Q: The target is a thiol-disulfide isomerase/thioredoxin, with this sequence: MKRLIVLALAMMVGSCAEKKKEPNEAEGEVATISKEKTADTDVKFPVYDFAAFEPLLHKDDGATYVINFWATWCKPCVEEMPHFERINAEQKDNNVKVILVNLDMPNMWKSRLEPYVENKDIQSEVVILDDPKQNDWIPKVSEEWGGGIPATLIYNKDKRTFYERGFTYEELNEALHQFTK

The starting minibinder is: QEKEFKKEKKEVKKEFKEFKKYFKEYGKKGGKPYYNKFRKHFLEYYKEKIKEYKEYLKKLKQKKK

Modelled complex:
């Protein structure tokens, strides 16, 4: 990997500033862009930047949330996935909601993520967090997060605990039991 | 089988190119160590994919004999 040049790509398409931007305020054109973006997205899961994602970390509806951050290229994430699926099935009647937050880069959504979810028959809710500004949002998930995955946030209205580690089923079940008693 | 192998190799190379672009952006903006473990996991994924390539090629050579 001697030629590994890390190019941080700010995919800011500033060229949305059209050649004739002088008279307008661009409000109408932003709305038009939003409609086309919706029509262009054919991936099966919601795609969030962090601002749109953040409310999922702060629900105050009485449920216990198990928020798992993972990627299809992350071997320990994939190895523990059956444990989250088992919790999702077993705890449905205990108001536990498992949300699998995928961190794949966009070019992997159709090639890796969709086939994975289909082939493994994943039943938990899957969402995509697509925000390359990890320095900005990782601390907002948890100050304890060093940026590694797998990582899991378990929370309800009264408490939250963050885990930067993988789980056996028994460990995950015991951690969750602290919230549902 | 050879078609599937070439397709997977092409996909893995594409993924790695996009990964390099992603991490270069973080370095350019004075990135923090938060993504170091993230980067480490992806590099291990890539390394494992290369290893799978080599094992697959070895199997193909054995079958052709």
């Amino acid at each position: 990997m001697k030629r590994l040049i890390v190019l941080a790509l700010a995919m800011m398409v500033g060229s949305c500033a059209e050649k004739k931007k002088e008279p307008n305020e661009a409000e109408g054109e932003v709305a038009t862009i939003s409609k086309e973006k919706t029509a262009d997205t054919d991936v099966k899961f919601p795609v969030y930047d962090f601002a749109a994602f953040e409310p999922l970390l702060h629900k105050d509806d009485g449920a216990t949330y198990v928020i798992n951050f993972w990627a299809t290229w992350c071997k320990p994430c994939v190895e523990e996935m059956p444990h989250f699926e088992r919790i999702n099935a077993e705890q449905k009647d205990n108001n536990v909601k498992v949300i699998l937050v995928n961190l794949d880069m966009p070019n992997m959504w159709k090639s890796r993520l969709e086939p994975y979810v289909e082939n493994k028959d994943i039943q938990s809710e899957v969402v995509i967090l697509d925000d390359p500004k990890q320095n900005d949002w990782i601390p907002k998930v948890s100050e304890e997060w060093g940026g590694g995955i797998p990582a899991t946030l378990i929370y309800n209205k009264d408490k939250r605990t963050f885990y930067e580690r993988g789980f056996t089923y028994e460990e995950l079940n015991e951690a969750l039991h602290q919230f549902t008693k | 089988q050879e078609k599937e192998f070439k397709k997977e190799k092409k996909e893995v190379k594409k993924e790695f190119k996009e990964f390099k672009k992603y991490f270069k952006e973080y370095g350019k903006k004075g990135g923090k160590p938060y993504y170091n473990k993230f980067r480490k996991h992806f590099l291990e994924y890539y390394k494992e994919k290369i290893k799978e390539y080599k094992e697959y090629l070895k199997k193909l050579k054995q079958k052709k004999k």

A: Every structure here, and every gain, loss or lack of change in binding, is computed rather than measured.

Q: In which direction, if any, would E8R with F38A move predicted binding?

A: Downward, with no reliable pose, so the baseline stays. The binder's E8 pairs with target R112, which arginine would repel. F38 rests against target W73, L103 and I149, a hydrophobic patch that alanine could hardly fill. Either replacement could be responsible.

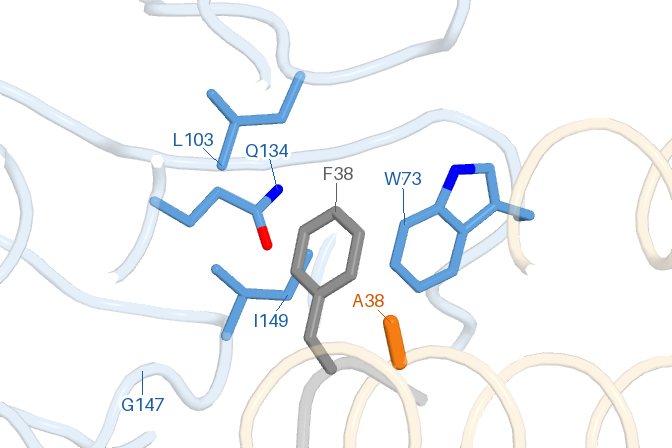
F38A near target W73, L103 and I149, with the old side chain gray, the new one orange and target residues blue. In every panel, a dashed line is a polar contact in that particular model; some don't hold up in repeat predictions, and the text doesn't count them.

Q: What is the net effect of E15Y with K20I?

A: A predicted loss, with no dependable pose. Binder E15 lies against target M108 and forms a salt bridge with R112, which neutral tyrosine cannot reproduce. K20 has no stable target contact to lose.

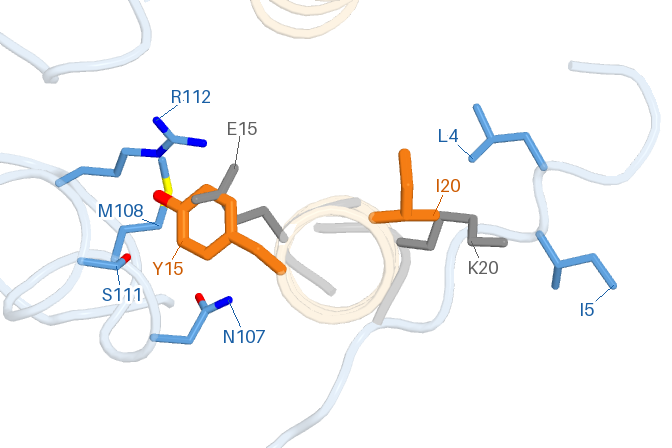
E15Y and K20I laid onto the baseline pose, with target M108 and R112.

Q: What is the verdict on F16Y with F42K?

A: Unfavourable; predicted binding falls and the pose is uncertain. F16 makes no lasting target contact, but F42 nestles among target W73, M105 and M108. Burying lysine's charge there is probably costly.

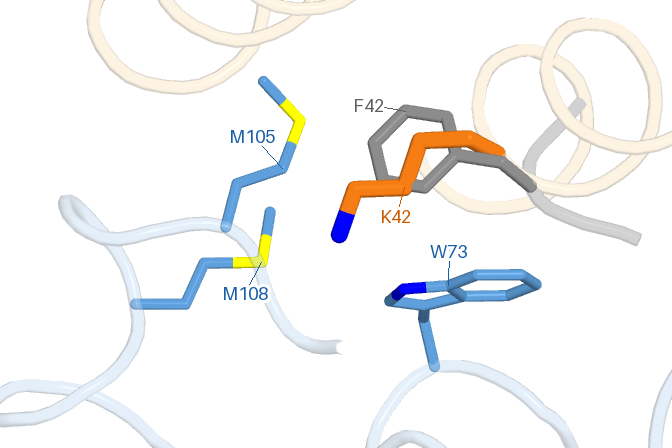
F42K beside target W73, M105 and M108.

Q: Are F23L and K24L likely to reinforce the interaction?

A: No, they are predicted to undermine it, leaving no convincing pose. Neither original residue consistently touches the target, so the contacts do not explain this.

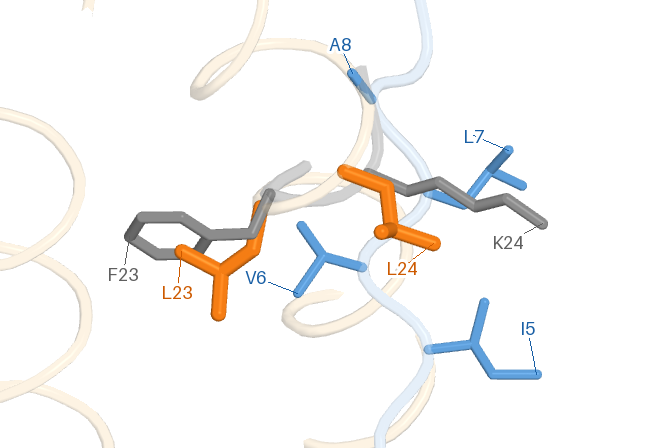
F23L and K24L laid onto the baseline pose, with target I5, V6, L7 and A8.

Q: True or false: with K21Y and Y45H, the binder is predicted to bind less well than the baseline.

A: True, and its placement is unresolved. K21 has no regular target partner, while Y45 leans on target W73 and hydrogen-bonds to R112. The smaller histidine may struggle to span both.

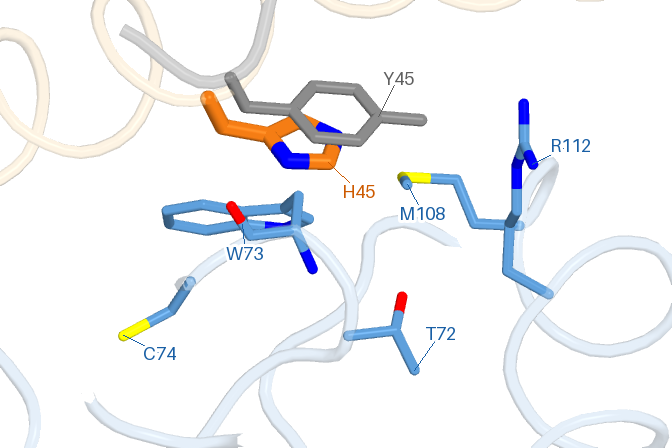
Y45H laid onto the baseline pose, near target W73 and R112.

Q: Are K20F and H41Y likely to hurt the interaction?

A: Yes, predicted binding drops, with no trustworthy pose. K20 is outside the interface, but H41 touches target W73 and hydrogen-bonds to the backbone of I149. Tyrosine may be too bulky to keep that bond.

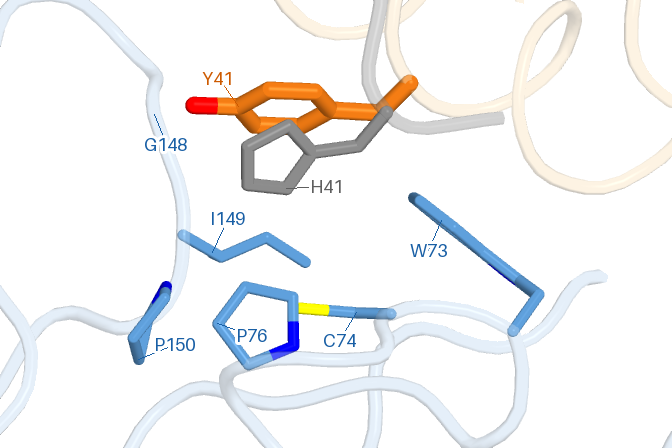
H41Y laid onto the baseline pose, near target W73 and I149.

Q: Which way would E15Q with Y26T move predicted binding?

A: Downward, without a settled pose. Glutamine keeps roughly E15's shape but lacks the charge that attracts target R112. Threonine removes the ring that lies against target P132 and Q134. Both losses could matter.

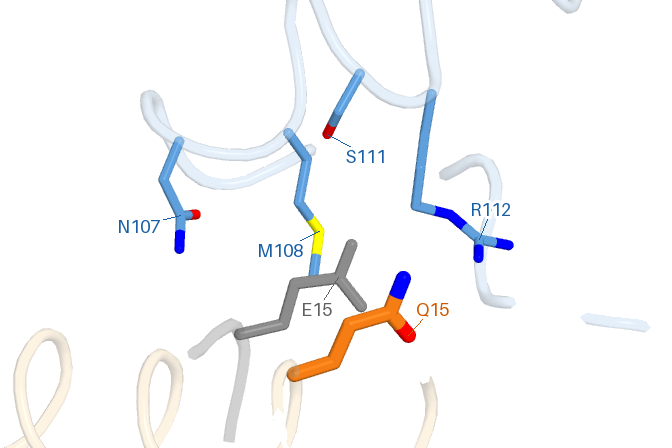
E15Q beside target M108 and R112.

Q: What is the net effect of E15K with E18Y?

A: A predicted loss, again with no reliable pose. Lysine would bring a positive charge to target R112, and tyrosine adds bulk where E18 meets target N107. Repulsion is a plausible cause, though not isolated.

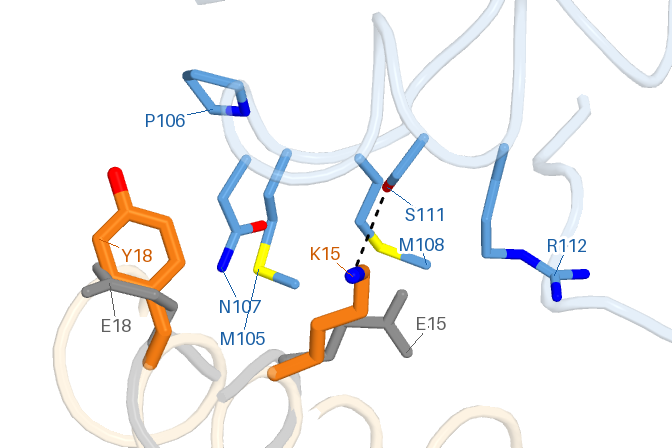
E15K and E18Y near target N107, M108 and R112.

Q: What is the verdict on F23Y with Y45W?

A: Strongly favourable; predicted binding rises sharply, and this becomes the baseline. Unlike F23, Y23 settles against target P132 and Q134. W45 gives up the hydrogen bond to target R112, but its broader ring covers W73, M108 and R112. Binder F19 also reaches target W73, and Y22 bonds to the backbone of target D131. Wider aromatic coverage at both sites may explain the gain.

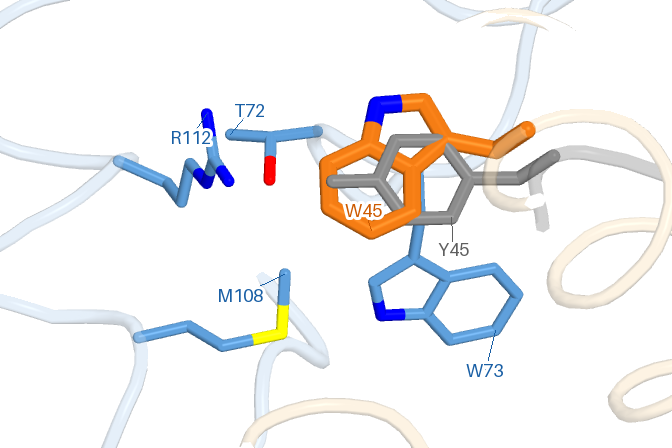
Y45W among target W73, M108 and R112.

Q: Are F19W and Y22I likely to reinforce the interaction?

A: No, predicted binding weakens, so the baseline stands. W19 keeps target M105 but loses W73. I22 touches target M105 and N107, giving up Y22's contacts with P106 and P132 and its hydrogen bonds to D130 and the D131 backbone. The binder shifts, and despite new contacts elsewhere, E8's salt bridge and Y23's contacts disappear. Tyrosine's ring and hydroxyl may help hold the first helix in place.

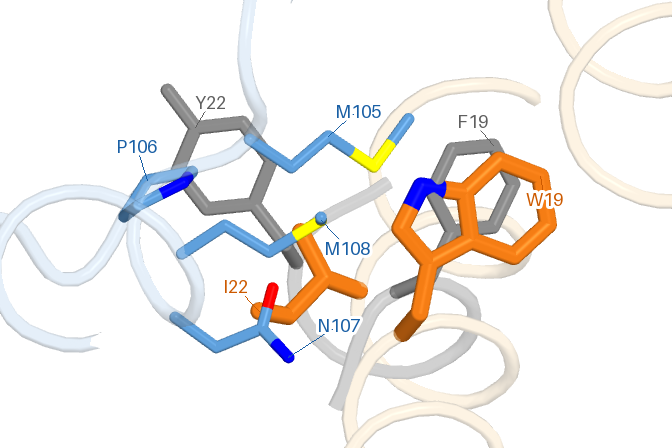
F19W and Y22I near target M105, P106 and N107, with the old binder laid onto the new pose.

Q: True or false: with Y35L and F38T, the binder is predicted to bind less well than the baseline.

A: True, by a large margin. Y35 has a backbone hydrogen bond with target Q134, which L35 only grazes. F38 contacts target W73, L103, Q134 and I149, whereas T38 retains just W73. Threonine probably leaves that pocket underfilled.

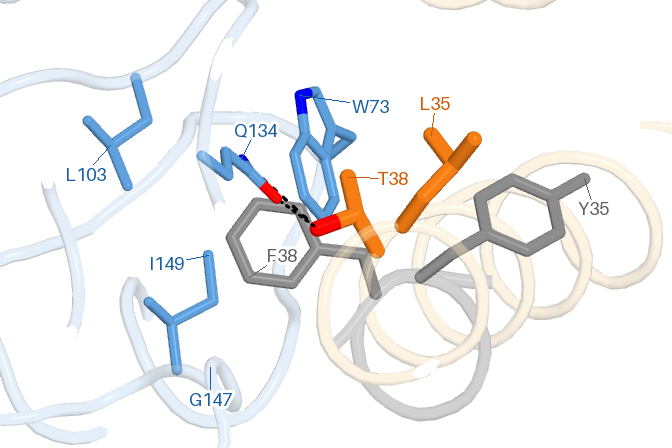
F38T and Y35L near target W73, L103, Q134 and I149.

Q: Are G27N and H41Q likely to hurt the interaction?

A: No, they are predicted to help, and both join the baseline. G27 has no steady partner, but N27 hydrogen-bonds to the target backbone at P132, Q134 and N135. Q41 keeps histidine's contact with target W73 and its bond to the I149 backbone, trading C74 and P76 for G148. Binder Y34 gains target N135 and W145, though E15, F19 and Y22 lose some interactions. Amides suit exposed backbone, which may account for the gain, but neither replacement is tested alone.

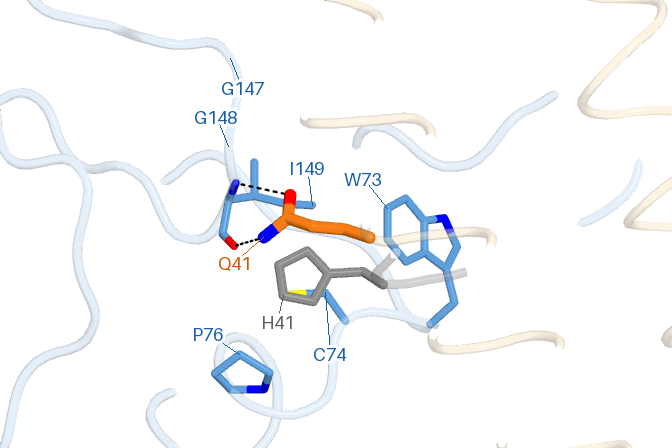
H41Q near target W73, G148 and I149.

Q: In which direction would Y35S with F38S move predicted binding?

A: Steeply downward. Both serines hydrogen-bond to the backbone of target G147, but position 35 loses target Q134 and N135, and position 38 loses L103, Q134 and I149. The binder shifts. Small polar groups seem a poor exchange for these rings.

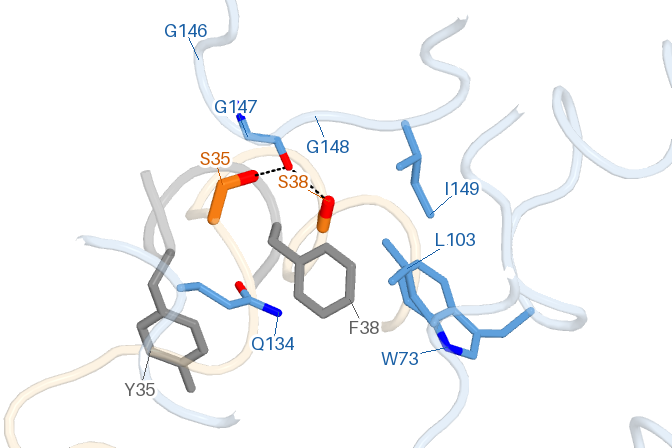
F38S and Y35S near target W73, L103, Q134, G147 and I149.

Q: What is the net effect of Y22N with F38Y?

A: A large predicted loss. N22 keeps target M105 and bonds to N107, but loses P106, P132 and D130. Y38 stays against target W73, L103 and I149, exchanges Q134 for M105, and bonds to the backbone at L103 and G147. The binder moves, breaking E8's salt bridge. Satisfying the added hydroxyl may displace it, or losing Y22 may suffice.

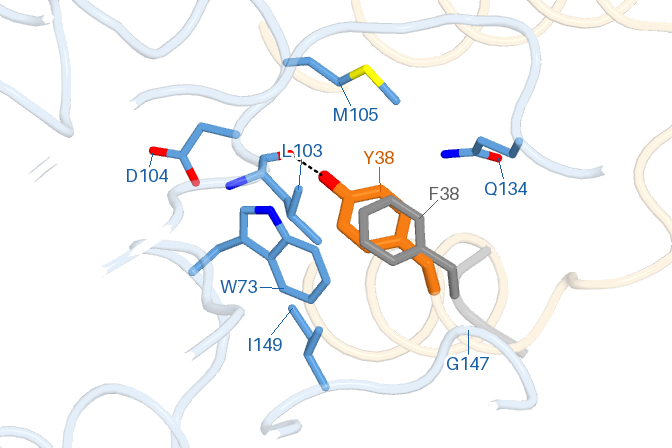
F38Y among target W73, L103, M105 and I149.

Q: What is the verdict on E15W with Y34F?

A: Strongly unfavourable; predicted binding falls far. W15 loses glutamate's contacts with target M108 and R112 and finds no stable substitute. F34 keeps target N135, I138 and P139 but loses W145 and G146. The pose changes, and E8 and E18 also disengage. The missing charge and the missing hydroxyl may both contribute.

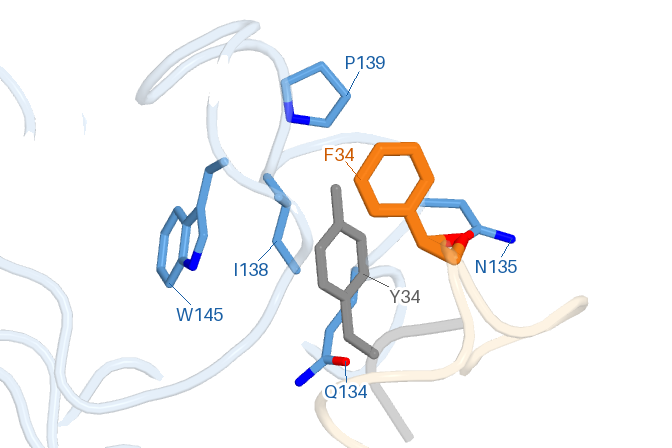
Y34F near target N135, I138, P139 and W145, with the old binder laid onto the new pose.

Q: Are Y26E and K32S likely to reinforce the interaction?

A: Yes, predicted binding improves, and both are kept. Y26 lies against target P132 and K133. E26 keeps K133 and hydrogen-bonds to the Q134 and N135 backbone and the N135 side chain. In the binder's loop, K32 only brushes target N135, while S32 hydrogen-bonds to it. N27 loses its bonds to the target backbone, but Y22 bonds to target D131 and Y23 to Q134. Glutamate appears to take over asparagine's role, though serine may share the credit.

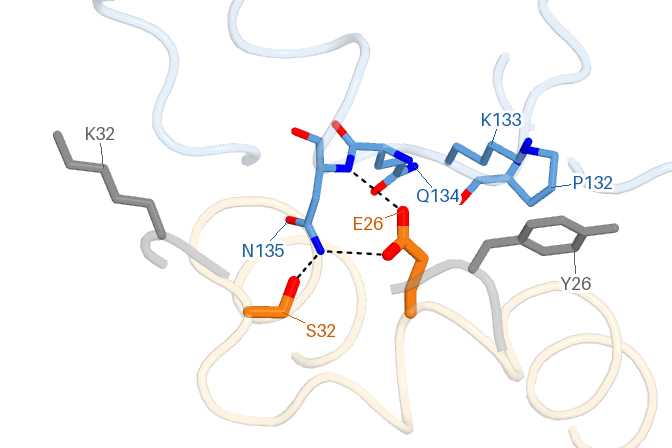
Y26E and K32S near target P132, K133, Q134 and N135, with the old binder laid onto the new pose.

Q: Which design is best overall?

A: This last baseline, carrying F23Y, Y26E, G27N, K32S, H41Q and Y45W. It has a confidently modelled interface and is predicted to bind far better than the start.

Its sequence is: QEKEFKKEKKEVKKEFKEFKKYYKEENKKGGSPYYNKFRKQFLEWYKEKIKEYKEYLKKLKQKKK

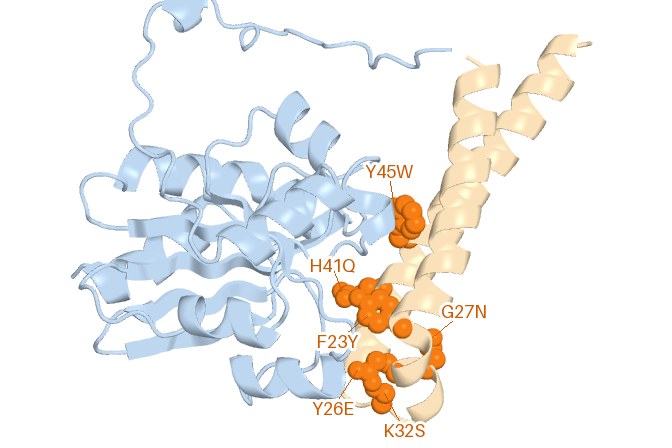
The final complex, with the target pale blue, the binder pale orange and side chains that differ from the start as orange spheres.

Q: What does this target want from a binder?

A: The predictions favour aromatic coverage of the target's W73, L103, M105, M108 and I149 surface, supplied by binder F19, F38, F42 and W45. Tyrosines at binder positions 22, 23 and 34 extend the interface toward target P132, Q134 and W145.

They also favour polar partners for the target's loops and the helix starting at Q134: binder E26 and S32 around N135, and Q41 at the I149 backbone. Binder E8 and E15 complement target R112, and K37 pairs with target E164.

They weigh against removing those acidic charges, shrinking F38 or adding a hydroxyl to it, replacing Y22 with smaller residues, and placing lysine at 42 or tyrosine at 41. Because the replacements come in pairs, each individual preference remains an inference.